A tyrosine on one of the target's helices offered both an aromatic ring to lean on and a hydroxyl for hydrogen bonding, with an arginine nearby and a nonpolar patch alongside. The target was an antitoxin Xre-like helix-turn-helix domain-containing protein from Holophagaceae.

Target sequence: MSRSPNTALPVQDDPSALAFRTFLAVAERWGLPVKERLALLGIAKSTYTVWLKRLETGDLRDVDGDKVDRMAYVLGIYELSGSVFPDGVAWTTRANQAPVFRGRRPLDRMLDGRMEDLIETLGYLKTASMGLL

The starting design was a 63-residue, three-helix minibinder: MTEDEAIRGFARALFNLAEGRPLSREKVRASIRDFLEFLGEDSEERVDRVLERYERIARERRQ

Here is the predicted structure of the unmutated complex.
Amino acid sequence: MSRSPNTALPVQDDPSALAFRTFLAVAERWGLPVKERLALLGIAKSTYTVWLKRLETGDLRDVDGDKVDRMAYVLGIYELSGSVFPDGVAWTTRANQAPVFRGRRPLDRMLDGRMEDLIETLGYLKTASMGLL
Amino acid sequence: MTEDEAIRGFARALFNLAEGRPLSREKVRASIRDFLEFLGEDSEERVDRVLERYERIARERRQ
């Protein structure tokens, strides 16, 4: 039996699905294991697995706004660290003596799991980009 | 366009939205188009659908 005329295929036209796809690319570039991805996203492994399946089938949509915001801040940190520092991909893993990082890696603060931690990390990068550190 | 450039453009649109300072419609549309083209998607209809949803989120977040 030949197939029916094609109706509109499920497409990844949801911004939250595109955000998650972009987050995965960044997580790979930073070499993050799944455990660290979960901490950045603030989700359980089971939720992450469901999101991956839905992304692969084109069904991921309407991700919670607070999780999309977390992804957006992580992506902003990626974007801005690459602009500000020659070794931007490595910057998150180098211990940083600034008060906001207390001698830990910026990634360690990001992995502490609160939205404030992502906001403060991005704030440091914004200040650095203006030459005010 | 490289993968990195596409990621960065869309990343900028998303984090400005999250901060409550969305980029102009024109800038967001261009970022969406570039990212979708990188992904192998070149339909202006899809660009428009993504843009409409982005703008809906932006409206819902106005304080």

Every structure and outcome here was computed, and nothing was measured in a laboratory.

The binder's first helix made most of the contacts, reaching from target Arg29 and Tyr78 past Leu75 to Tyr73. Its second helix covered target Leu18, and its third ran past target Asp13 and Pro15 to Asp69. Each variant was built on and compared with the parent, meaning the best design up to that point.

Ala18Asn with Arg61Asp was predicted to weaken binding greatly. Binder Ala18 had rested against target Tyr73, and binder Arg61 had formed a salt bridge with target Asp69. The variant could not be placed reliably on the target. Setting one acid against another was a plausible cause, although the larger, polar asparagine may also have contributed.

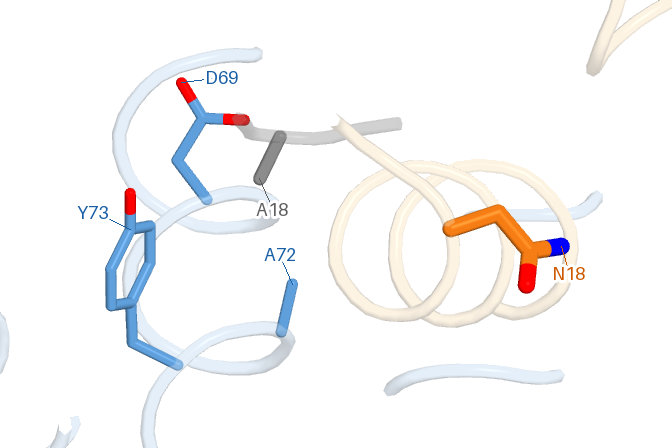
Ala18Asn laid onto the parent's pose, with the old side chain gray, the new one orange, and target Asp69, Ala72 and Tyr73 blue. Dashes in these pictures mark polar contacts in a single prediction; a bond that most other predictions lack is treated as absent in the text.

Glu3Asp and Asp4Ile together sharply weakened predicted binding. Both original acids, near the start of the binder's first helix, had paired with target Arg29, and Asp4 had also hydrogen-bonded to target Tyr78. One acid was now shorter and the other gone, and no dependable binding mode emerged.

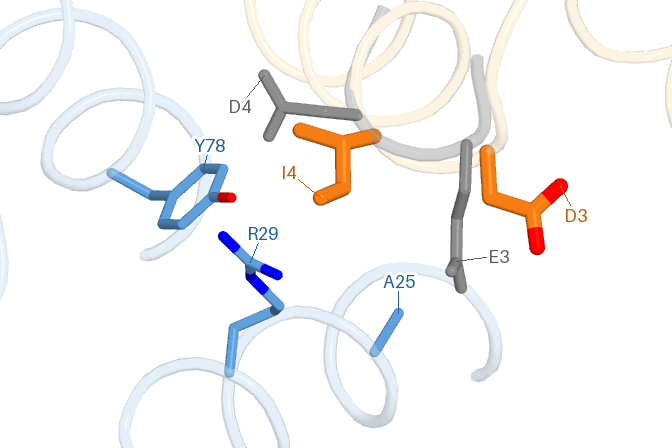
Asp4Ile and Glu3Asp beside target Ala25, Arg29 and Tyr78.

Asp4Asn alone was predicted to weaken binding severely. Asparagine keeps aspartate's size and can still hydrogen-bond, but it cannot form a salt bridge with target Arg29. That so modest a change left the binder's position uncertain suggested that the negative charge itself mattered.

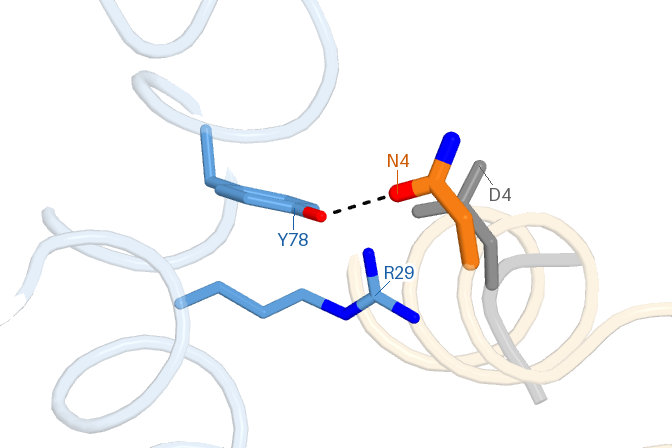
Asp4Asn with target Arg29 and Tyr78.

With Asp4Tyr, modelled binding became far weaker, and no credible complex was found. A tyrosine could in principle stack against target Arg29 or Tyr78, but a ring was apparently no replacement for the carboxylate that had engaged both.

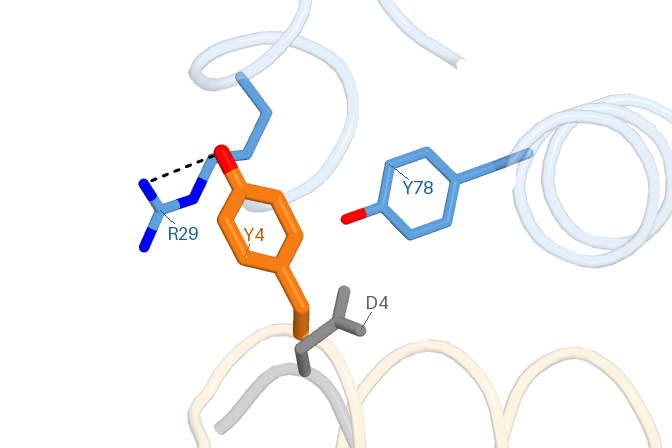
Asp4Tyr near target Arg29 and Tyr78.

Combining Leu36Val and Val50Ser was expected to weaken binding greatly. From the binder's second and third helices, Leu36 and Val50 had converged on target Leu18, with Val50 also touching target Asp13. Shrinking both may have stripped the nonpolar cover from that leucine or loosened the binder's core, though the model was too uncertain to show either.

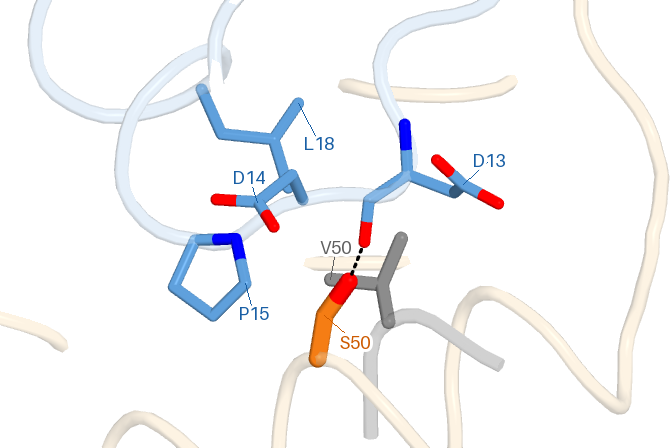
Val50Ser with target Asp13, Asp14, Pro15 and Leu18.

Ala11Arg weakened predicted binding drastically, leaving no trustworthy pose. Binder Ala11 had pointed its methyl group from the middle of the first helix at target Leu75. Where helices approach so closely, there was probably no room for a long, charged side chain.

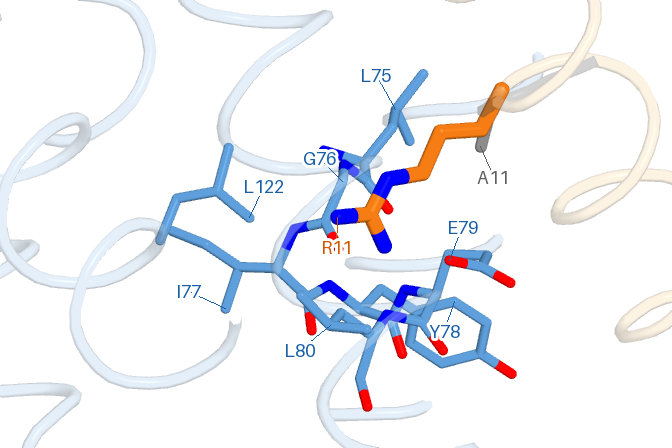
Ala11Arg laid onto the parent's pose, among target residues including Leu75, Gly76, Tyr78 and Glu79.

For Ala11Glu with Leu39Arg, the prediction was much weaker binding. The new contacts could not be read, but both changes were suspect. Glutamate brought bulk and charge to the spot facing target Leu75, near acidic Glu79, while arginine replaced a second-helix leucine that had lain against target Arg21, inviting repulsion.

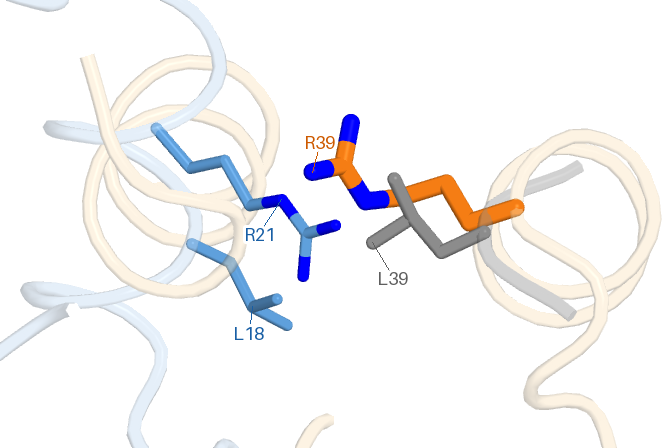
Leu39Arg laid onto the parent's pose, beside target Leu18 and Arg21.

Leu14Phe was predicted to strengthen binding, and this variant became the parent. On the binder's first helix, leucine had touched target Ala19 and Ala72. Phenylalanine kept both and also reached target Pro15, Ser16 and Val68. The small alanines seemed to leave a hollow between two target helices that the ring filled more completely.

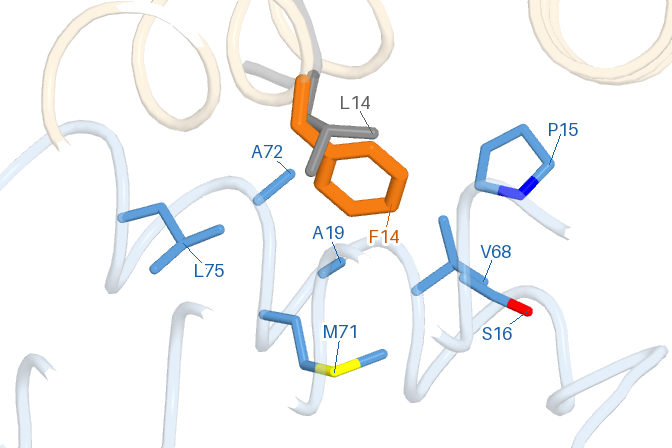
Leu14Phe among target Pro15, Ser16, Ala19, Val68, Met71, Ala72 and Leu75.

Ala18Met weakened computed binding. In this parent, binder Ala18 only grazed target Ala72. Methionine made fuller contact there, and the third helix gained contacts with target Asp13 and Pro15. However, binder Phe14 lost target Pro15 and Ser16, and binder Arg8 lost its hydrogen bond to the backbone of target Glu79. The longer side chain may have shifted the first helix out of its seat.

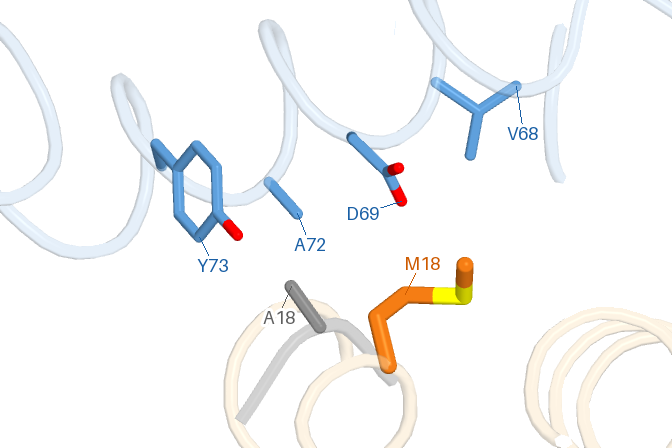
Ala18Met with target Val68, Asp69, Ala72 and Tyr73.

Asp4Ala paired with Arg61Asn was predicted to weaken binding by a wide margin, with no reliable placement of the binder. The substitutions removed the charges that had paired with target Arg29 and Asp69, along with the hydrogen-bond partner of target Tyr78. Judging from Asp4Asn, losing the acid could have been enough, so the worth of binder Arg61 remained unresolved.

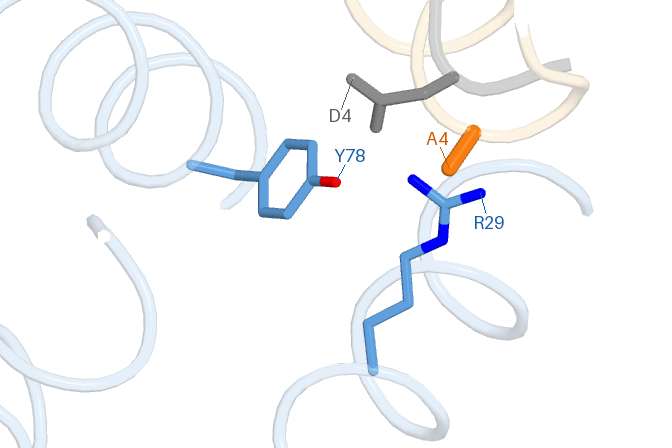
Asp4Ala laid onto the parent's pose, near target Arg29 and Tyr78.

Arg8Val and Glu41Leu together made predicted binding far weaker and left the complex ill defined. Binder Arg8 had stretched from the first helix along target Tyr78, engaging both the charge and the backbone of target Glu79 and hydrogen-bonding to target Ser83. Valine could supply none of those polar interactions. Binder Glu41, in a loop, had simply rested on target Val11, making the lost arginine the likelier cause.

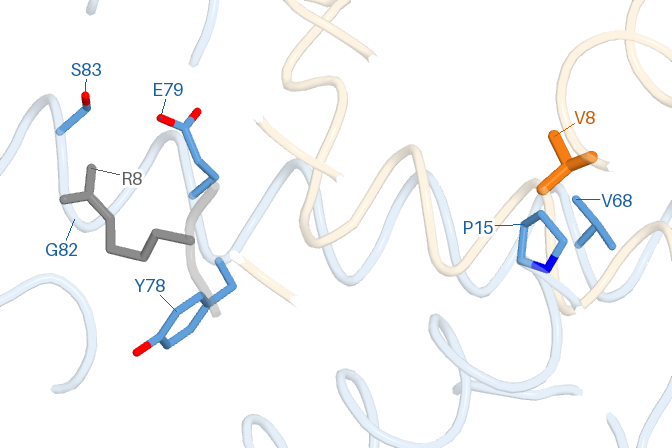
Arg8Val laid onto the parent's pose, with target residues including Tyr78, Glu79, Gly82 and Ser83.

Asp4Glu with Ala11Ser strengthened modelled binding, and both were carried forward. Binder Glu4 preserved the salt bridge to target Arg29 and the hydrogen bond to target Tyr78, and its longer chain now lay against that tyrosine. Binder Ser11 was small enough to stay on target Leu75. The gain came despite a lost hydrogen bond between binder Glu19 and target Tyr73, and could not be assigned to either substitution alone.

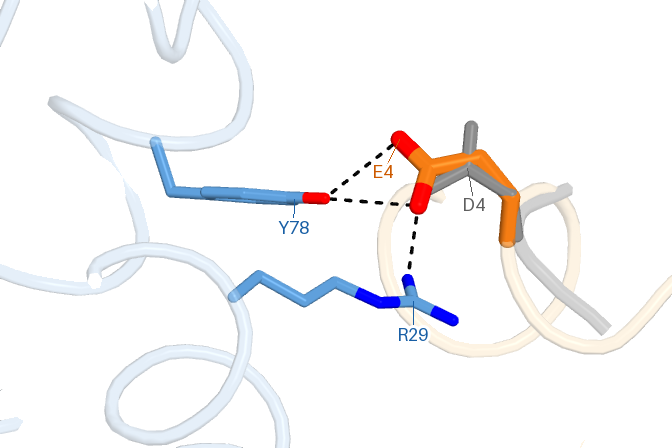
Asp4Glu beside target Arg29 and Tyr78.

Phe15Val left predicted binding essentially unchanged, so the parent was kept. The binder's ring had spanned target Tyr73, Gly76 and Leu122, whereas valine touched target Ala72 and Gly76. Nearby, binder Phe10 traded target Pro15 for Thr22 and Leu75, one of several small adjustments that may have offset the missing ring.

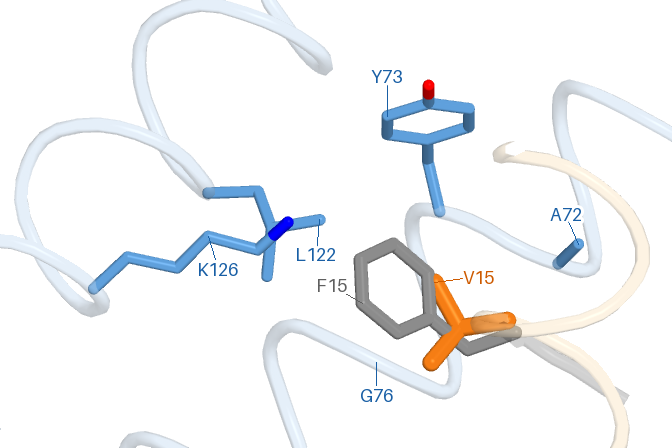
Phe15Val with target Ala72, Tyr73, Gly76, Leu122 and Lys126.

Phe35Leu together with Tyr54Phe was predicted to strengthen binding, and the pair passed into the parent. On the binder's second helix, leucine maintained the contact with target Leu18. On the third, Phe54 settled against target Pro15, which tyrosine had only brushed, while binder Phe10 let go of that proline. A better nonpolar fit was a reasonable inference, but neither substitution was tested separately.

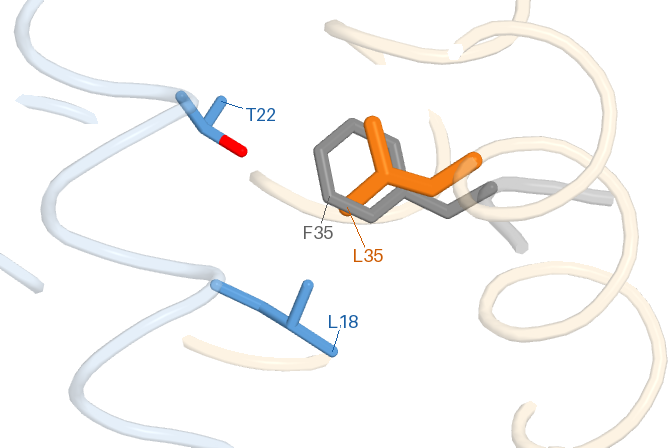
Phe35Leu beside target Leu18 and Thr22.

Glu41Leu with Val50Ala made no appreciable difference to computed binding and was not adopted. Binder Leu41 reached target Gln12, and Ala50 kept target Asp13, but binder positions 36 and 50 both lost target Leu18. A new salt bridge from binder Arg53 to target Asp13 may have compensated.

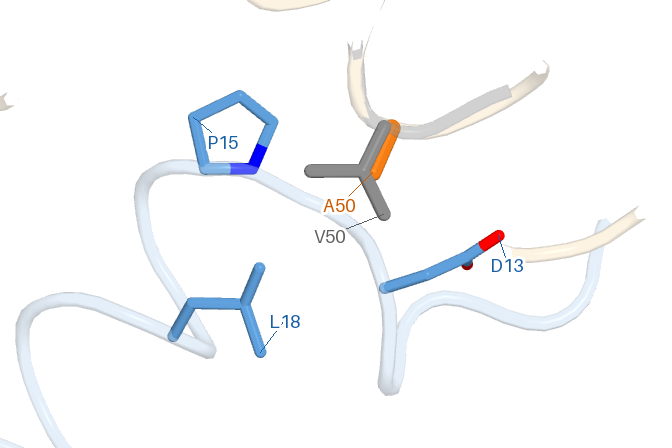
Val50Ala with target Asp13, Pro15 and Leu18.

Predicted binding held steady with Pro22Ser and Leu39Phe, and the parent stayed. Binder position 22, in a loop, had no consistent contact with the target as either residue. Binder Phe39 retained target Arg21 and added target Leu18, and the contacts did not explain why this brought no benefit.

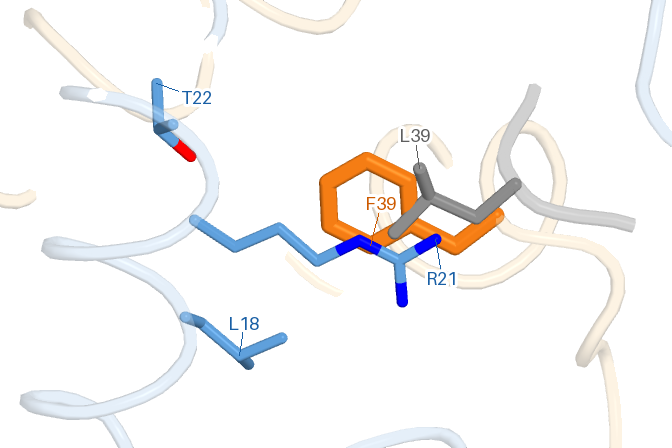
Leu39Phe near target Leu18, Arg21 and Thr22.

Glu41Leu by itself was predicted neither to strengthen nor to weaken binding, and was set aside. The loop glutamate had only skimmed target Val11 and Arg21, and leucine remained on the fringe of Val11. Although the parent had changed in between, this supported blaming Arg8Val for the earlier loss.

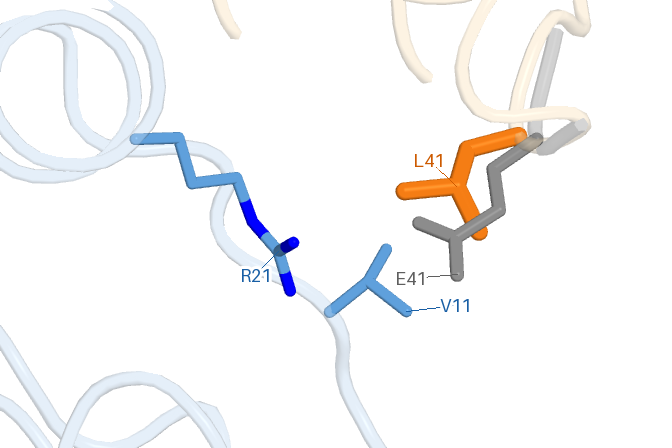
Glu41Leu beside target Val11 and Arg21.

Glu3Pro left modelled binding about the same and was not retained. It gave up a salt bridge to target Arg29 for a glancing contact. Proline is often tolerated in a helix's first turn, and binder Glu4 probably sufficed as that arginine's partner.

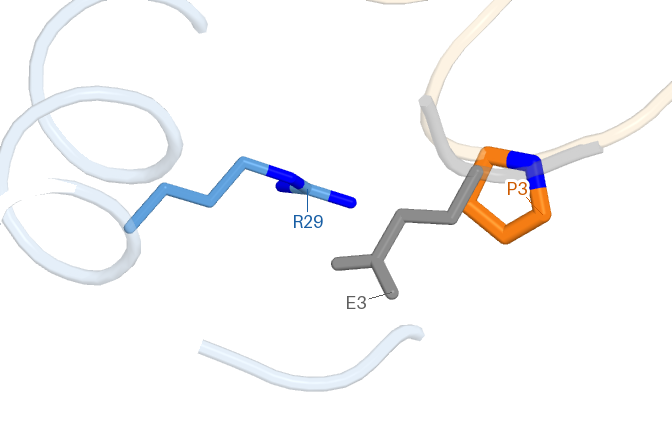
Glu3Pro with target Arg29.

The best design therefore carried Asp4Glu, Ala11Ser, Leu14Phe, Phe35Leu and Tyr54Phe. It was predicted to bind far more strongly than the starting design, through a confidently modelled interface.

Its sequence was: MTEEEAIRGFSRAFFNLAEGRPLSREKVRASIRDLLEFLGEDSEERVDRVLERFERIARERRQ

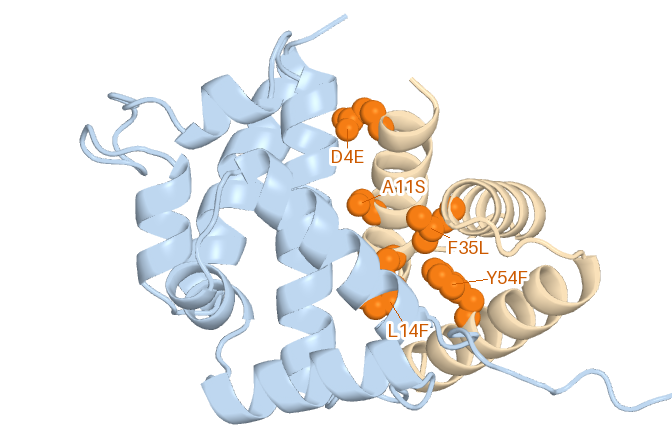
The whole final complex, with the target pale blue, the binder pale orange and the side chains that differ from the start as orange spheres.

Taken together, the predictions favored a first helix anchored by an acid at binder position 4, engaging target Arg29 and Tyr78, and probably by arginine at position 8, engaging target Glu79 and Ser83. Further along, they favored small side chains at binder positions 11 and 18, flanking a phenylalanine at 14 that lay between target Ala19 and Ala72. On the other helices, they favored nonpolar cover for target Leu18 and Pro15, with binder Leu35 and Phe54 preferred as a pair. Binder Arg61 seemed worth keeping opposite target Asp69, although it was never changed alone, while binder positions 3, 15, 22 and 41 had some latitude. The changes to avoid were neutralizing binder position 4, adding bulk at 11 or 18 and, on the less certain evidence of paired substitutions, removing Arg8, shrinking 36 and 50 together, or setting a positive charge against target Arg21.